User: How can a small protein grip a site made mostly of loops, where exposed hydrophobic side chains lie beside charged ones? My target is the archaeal large ribosomal subunit protein eL30, and my binder is an 85-residue minibinder.

Target: MDLNREIRQAVTTGKVILGPEKSLKSLKLGHAKSVILALNCSEAVRADIEHYAKLAGIPIHFYQGDSAELGLACGKPFLVSVMTVLDPGSSNILNIGGT

Starting binder: MLIARFREGRFFIRHEYDDENNAFVVEVYEDEDDMIEGDPEKAIYFIVPYDDGIWRLRDSDGTLIAEGKTAREVYRALRRYLRQQ

Structure prediction before any mutation:
Amino acid sequence: MDLNREIRQAVTTGKVILGPEKSLKSLKLGHAKSVILALNCSEAVRADIEHYAKLAGIPIHFYQGDSAELGLACGKPFLVSVMTVLDPGSSNILNIGGT
Amino acid sequence: MLIARFREGRFFIRHEYDDENNAFVVEVYEDEDDMIEGDPEKAIYFIVPYDDGIWRLRDSDGTLIAEGKTAREVYRALRRYLRQQ
Repeated sequence: MDLNREIRQAVTTGKVILGPEKSLKSLKLGHAKSVILALNCSEAVRADIEHYAKLAGIPIHFYQGDSAELGLACGKPFLVSVMTVLDPGSSNILNIGGT
Repeated sequence: MLIARFREGRFFIRHEYDDENNAFVVEVYEDEDDMIEGDPEKAIYFIVPYDDGIWRLRDSDGTLIAEGKTAREVYRALRRYLRQQ
């Protein structure tokens, strides 16, 4: 799986949330299907995401790059520490595998 | 958090500390209210630090305009670039 291509396809054809505040809200509302974190995601943000993802029963995956690189993977020139998938669209992003 | 704001011609420049990423960033807007709000989806240029220690200036399409080892040198490049626009 080319994760960068699946991320871009999810952004363009599906529904994704970028940023920790809106991501936490989507987790609390039960709309999230998976979460992707940048390697440099702050410990405070990571702890909150892990807490609510566990309650919602959804997987967390670590992108093998920092928030600047995850931003670029999403097609954004700004920092993205958290990406939450609501609808994969035509992507295979929900098939990353493993916990 | 908005640290400072500047203007270059028709452009509004926002200096921001991104608490979530513990990083200083610069964003450029064409509308003052958008610059004050600070929604990155509305910005047209970005200076962002990368983990290789390089600062990069990109447009909203992700096109690299300039890069350098310090935020200051890339910011000077931004100001020159904006004056030419």

Expert: It has to cover the nonpolar surface while offering partners to any polar groups it takes out of water. Here the target presents a hydrophobic stretch, Pro77, Phe78 and Leu79, next to the basic Lys76, with the acidic Asp66 and Glu69 also in the site. The structures and binding outcomes discussed here all come from a structure prediction model, not from measurement.

User: The binder's Phe46, on strand 4, rests against the target's Pro77 and Phe78. What does F46Y do?

Expert: Predicted binding is about the same. Tyr46 touches the same residues, which suggests that the ring does the work and the hydroxyl adds little. The starting design stays in place.

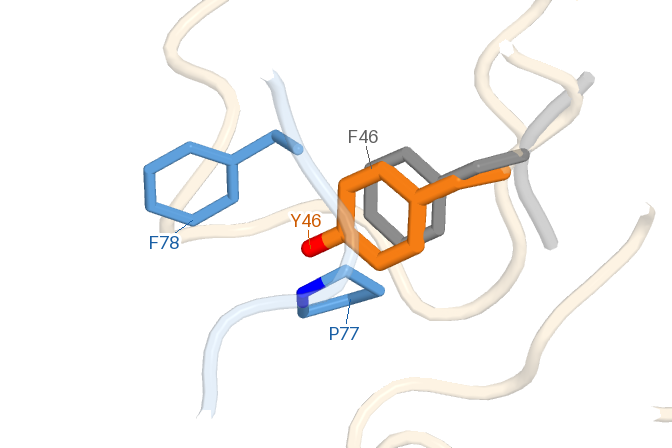
F46Y beside the target's Pro77 and Phe78, with the old side chain gray, the new one orange and target residues blue. In every panel, a dashed line is a polar contact in that particular model; the text counts only contacts that most of the models share.

User: What about E41H? The binder's Glu41, in a loop, forms a salt bridge with the target's Lys76 and touches its Phe78.

Expert: The calculation has no real preference, so Glu41 stays. His41 keeps the contact with Phe78 but gives up the salt bridge, which therefore seems dispensable.

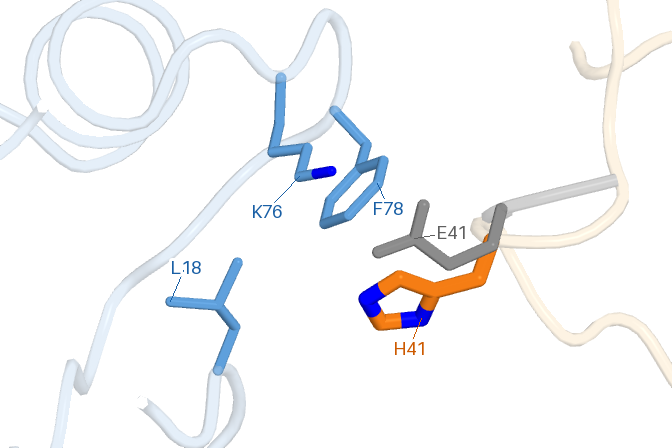
E41H with the target's Leu18, Lys76 and Phe78.

User: Tyr50, on the binder's strand 4, lies against Ala68 and Leu72 in a target helix. How does Y50E fare?

Expert: It is predicted to impair binding severely, and the binder can no longer be placed with confidence. Replacing a large ring with a carboxylate probably removes useful packing and puts a charge against nonpolar surface.

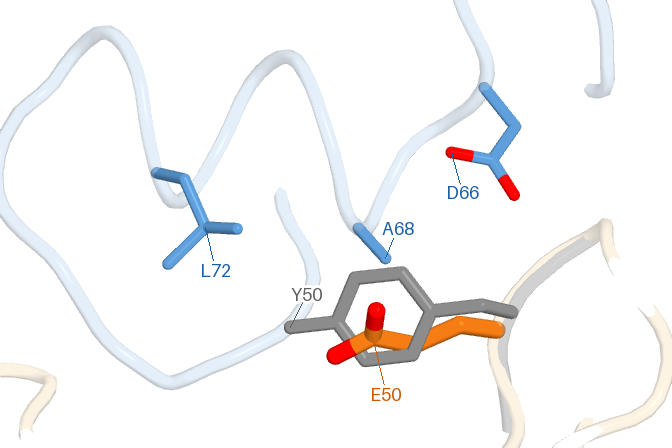
Y50E with the target's Asp66, Ala68 and Leu72.

User: And F46D, at the binder ring that meets the target's Pro77 and Phe78?

Expert: This design is strongly disfavored by the calculation, which finds no reliable bound arrangement. Aspartate is short and costly to strip of water, so it is likely a poor cover for a patch that accepts phenylalanine or tyrosine.

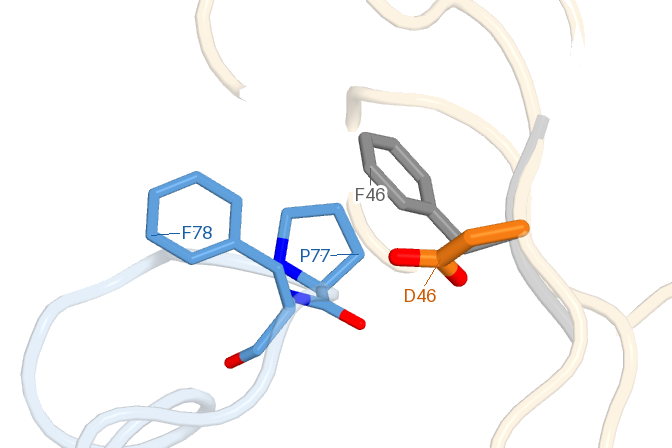
F46D laid onto the earlier design's pose, with the target's Pro77 and Phe78.

User: What if F46L puts leucine against those same target residues?

Expert: Predicted binding hardly moves, and Phe46 is retained. Leu46 still reaches Pro77 and Phe78, though the binder's Tyr50 loses touch with the target's Leu72. In this design, a hydrophobic side chain without a ring appears sufficient.

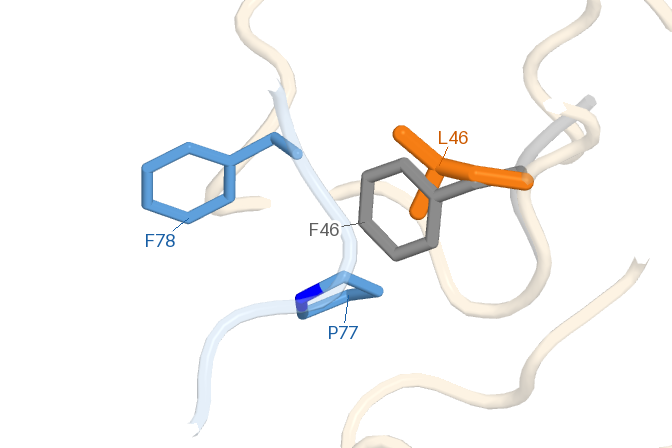
F46L with the target's Pro77 and Phe78.

User: The binder's loop residue Asp51 touches the target's Asp66, hydrogen bonds to it through the backbone, and also sits near its Glu69. What comes of D51R?

Expert: It is predicted to improve binding, giving the best design so far. Arg51 keeps the contact and backbone hydrogen bond with Asp66, lies against Glu69 in a salt bridge, and hydrogen bonds to the backbone of the target's Gln64. The likely gain is that repulsion between acids becomes attraction. D51R is carried forward.

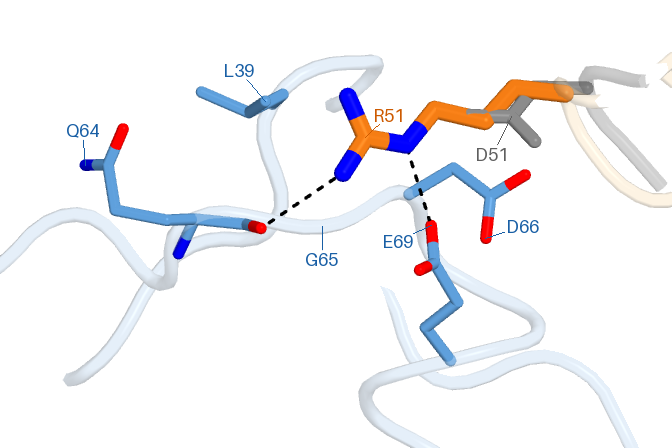
D51R with the target's Gln64, Asp66 and Glu69.

User: On that background, what does E41V do to the binder's hold on the target's Lys76 and Phe78?

Expert: The calculation disfavors it heavily and yields no dependable pose. Losing the salt bridge is an insufficient explanation, since histidine loses it harmlessly. Perhaps the short, beta-branched valine suits this loop poorly or cannot reach Phe78 as glutamate and histidine do.

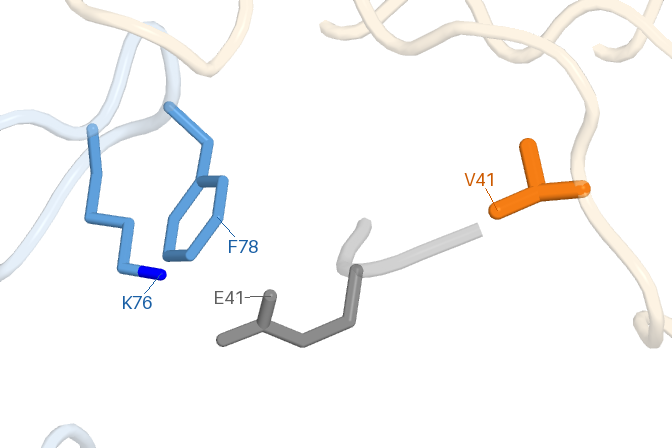
E41V laid onto the earlier design's pose, with the target's Lys76 and Phe78.

User: In another loop, the binder's Glu20 touches the target's Pro20. How about E20V?

Expert: The prediction is essentially unchanged, so the mutation is not kept. Val20 also touches Pro20, and making this contact more hydrophobic apparently brings no benefit.

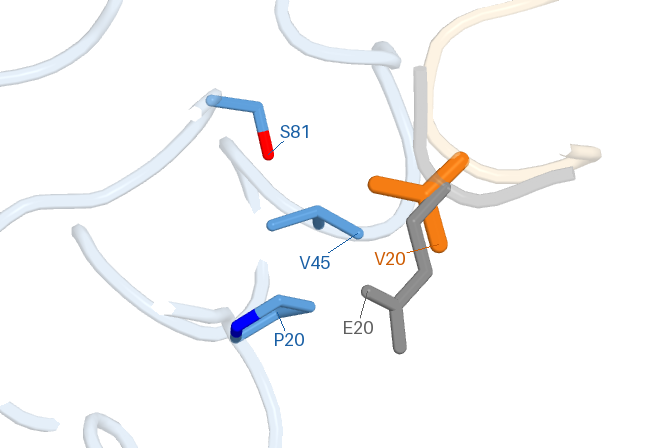
E20V with the target's Pro20, Val45 and Ser81.

User: The binder's loop residue Ser60 only grazes the target's Pro77. What happens with S60W?

Expert: It comes out level in the calculation, and Ser60 stays. Trp60 reaches the target's Phe78, while the binder's Glu41 loses its salt bridge to the target's Lys76. The changes may offset each other, or neither may matter much.

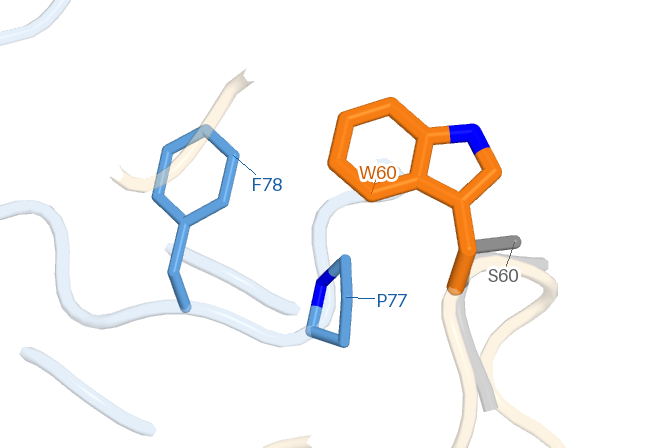
S60W with the target's Pro77 and Phe78.

User: What about Y50P, replacing the binder ring that covers the target's Ala68 and Leu72?

Expert: It is predicted to impair binding. Pro50 makes no consistent contact, and the interface shifts: the binder's Asn21 and Val25 leave the target's Leu79, and its Glu20 moves from the target's Pro20 to Cys41 and Ser42. Proline lacks both tyrosine's reach and a backbone NH, so it may disturb the strand as well as the packing.

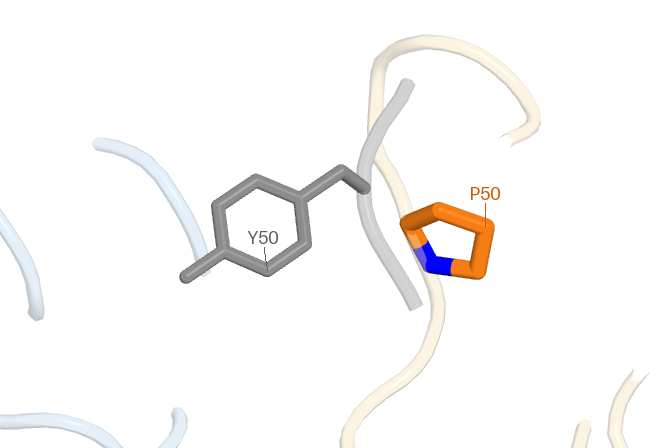
Y50P with the old binder laid onto the new pose and no target residue close enough to draw.

User: And E20S, at the binder glutamate that meets the target's Pro20?

Expert: The calculation favors it, making E20S/D51R the best design so far. Ser20 gives up the Pro20 contact, and its backbone hydrogen bonds to the backbone of the target's Ser42. The binder's neighboring Asn21 gains a backbone hydrogen bond to the target's Asn40. A small side chain plausibly lets the loops settle together.

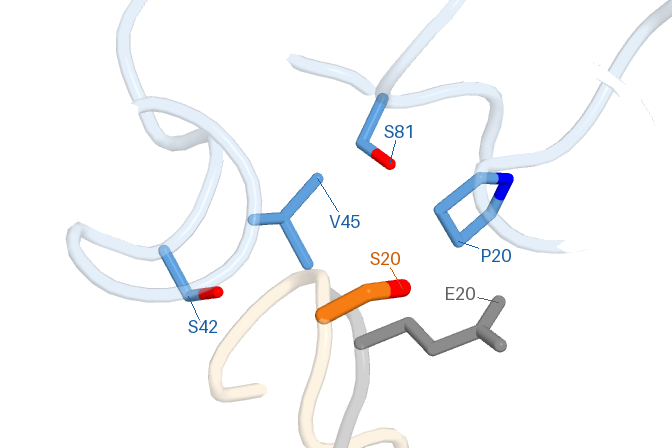
E20S with the target's Pro20, Ser42, Val45 and Ser81.

User: With the binder's Ser20 now paired to the backbone of the target's Ser42, what does S20H do?

Expert: This mutation is predicted to impair binding. His20 keeps the backbone bond and adds contacts with the target's Pro20 and Val45. More contact need not help, and the ring may crowd the loops where they meet.

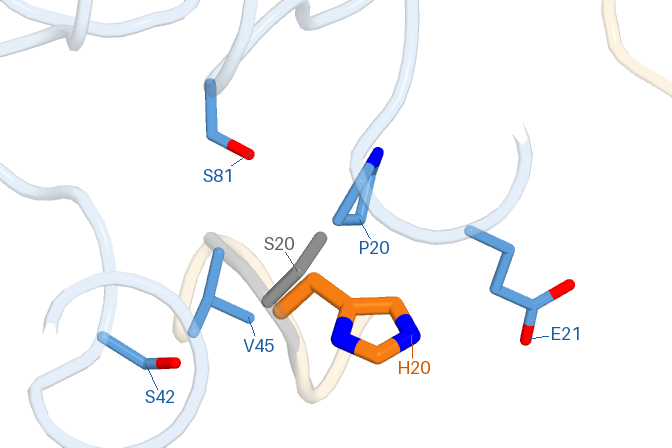
S20H with the target's Pro20, Ser42 and Val45.

User: How does F46L fare in the E20S/D51R design, where the binder's Phe46 still lies on the target's Pro77 and Phe78?

Expert: Here it is disfavored by the calculation. Leu46 keeps those contacts, while the binder's Glu41 switches its salt bridge from the target's Lys76 to Lys22. Other designs lose the Lys76 bridge without penalty, so the contacts do not clearly explain this result. A mutation that is neutral in one background can carry a cost in another.

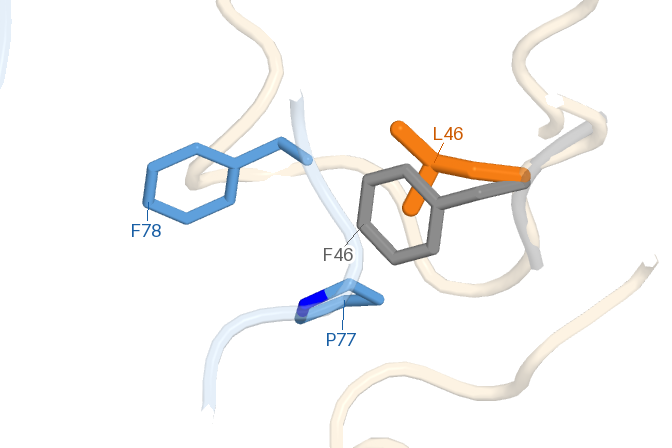
F46L in the E20S/D51R design, with the target's Pro77 and Phe78.

User: S20T adds a methyl group to the binder serine that pairs with the target's Ser42. What follows?

Expert: The model predicts impaired binding, so Ser20 stays. Thr20 retains the backbone bond and touches the target's Pro20, while the binder's Arg51 loses its hydrogen bond to the target's Gln64 and its packing against Glu69. Every larger residue tried here meets Pro20, which suggests that extra bulk nudges the binder out of its preferred seat.

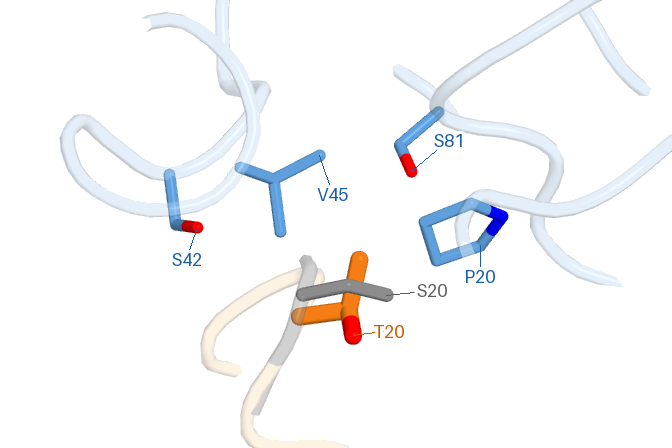
S20T with the target's Pro20, Ser42, Val45 and Ser81.

User: Pro49, on the binder's strand 4, makes only glancing contact with the target's Asp66, Ala68 and Leu79. What about P49Y?

Expert: It is predicted to impair binding greatly, with no trustworthy placement of the binder. Such light contacts do not account for so large an effect. Proline may shape the strand between the binder's Val48 and Tyr50, or tyrosine may simply not fit.

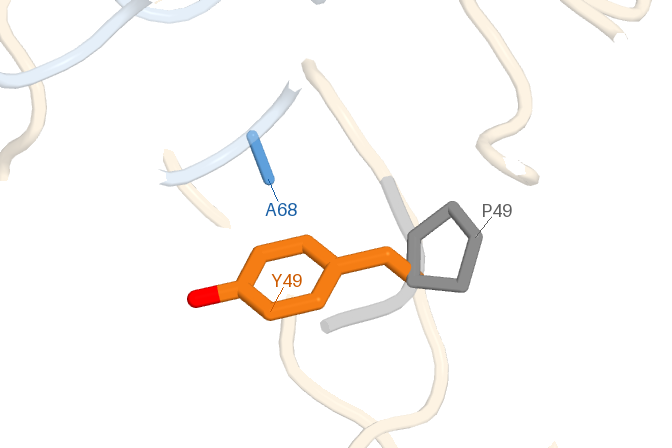
P49Y laid onto the earlier design's pose, with the target's Ala68.

User: What does S60E do, where the binder's serine skims the target's Pro77?

Expert: It makes no appreciable difference to predicted binding and is not kept. Glu60 remains at the fringe of Pro77, and the binder's Arg58 loses its contact with that proline. Position 60 seems tolerant, accepting both tryptophan and glutamate.

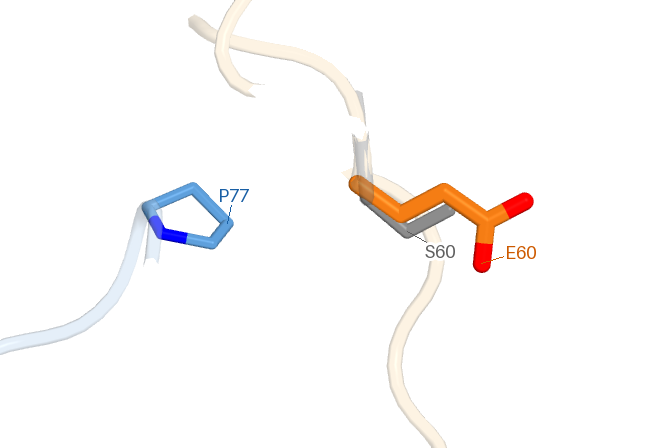
S60E with the target's Pro77.

User: The binder's Gly62, in a loop, also just brushes the target's Pro77. How does G62V fare?

Expert: It is favored by the calculation, and E20S/D51R/G62V becomes the best design so far. Val62 nestles against the target's Lys76 and Pro77. It probably fills space that glycine leaves empty, covering the proline ring and the hydrocarbon part of the lysine.

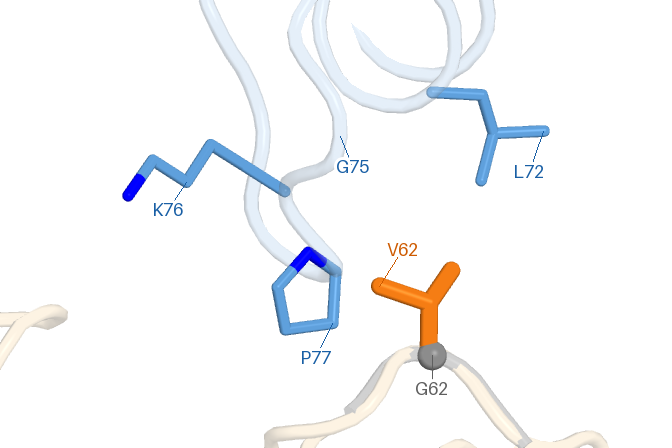
G62V with the target's Leu72, Gly75, Lys76 and Pro77.

User: Val25, on the binder's strand 3, contacts the target's Leu79. What about V25E?

Expert: Predicted binding holds steady, and Val25 is retained. Glu25 still touches Leu79, and the binder's Ser20 gains a hydrogen bond to the target's Ser81. Glutamate may pack through its methylene groups while leaving its charge in water.

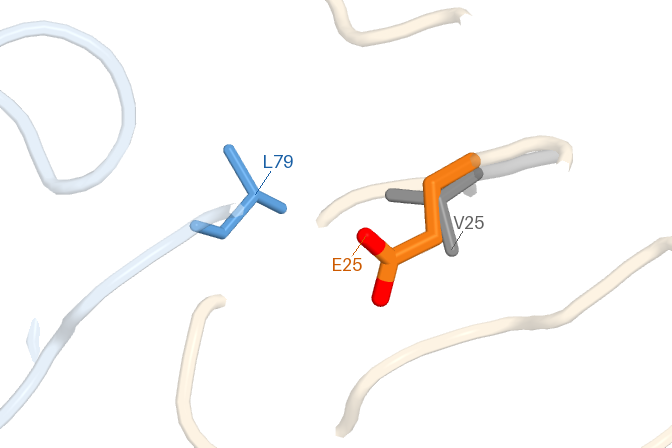
V25E with the target's Leu79.

User: Asp59, on the binder's strand 5, has only marginal contact with the target's Pro77. What does D59P do?

Expert: The calculation is indifferent, so Asp59 stays. Pro59 is just as peripheral, though the binder's Val62 gains contact with the target's Leu72. This side chain appears to contribute little to the interface.

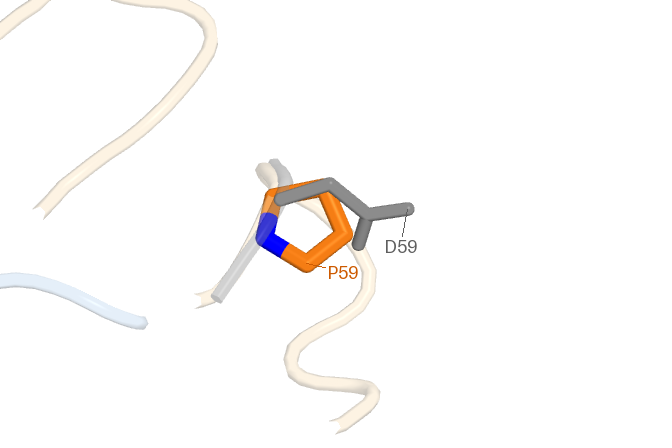
D59P, with no target residue close enough to draw.

User: Which design is best overall?

Expert: E20S/D51R/G62V, which is predicted to improve binding greatly over the start and has a confidently modelled interface.

Final binder: MLIARFREGRFFIRHEYDDSNNAFVVEVYEDEDDMIEGDPEKAIYFIVPYRDGIWRLRDSDVTLIAEGKTAREVYRALRRYLRQQ

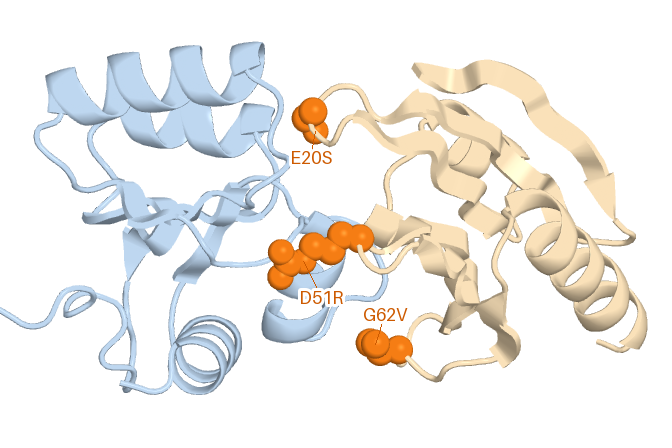
The whole final complex, with the target pale blue, the binder pale orange and the side chains changed by E20S/D51R/G62V as orange spheres.

User: So what does this target want from a binder?

Expert: The predictions favor nonpolar cover for the target's Pro77, Phe78 and Leu79, supplied by the binder's Val25, Pro40, Phe46, Val48 and Val62. An aromatic ring is the safer choice at binder position 46, since leucine's result depends on the background. Tyr50 extends that cover to the target's Ala68 and Leu72.

Around this core, they favor arginine at binder position 51, facing the target's Asp66 and Glu69, and a small serine at position 20, whose backbone pairs with the target's Ser42. The binder's Asn21 adds hydrogen bonds to the target's Asn40, Ser67 and Ser81. Binder position 41 accepts glutamate or histidine, while positions 25, 59 and 60 tolerate the mutations tried.

In the binder, the predictions argue against acidic residues at positions 46, 50 and 51, side chains larger than serine at 20, valine at 41, proline at 50, and tyrosine in place of Pro49.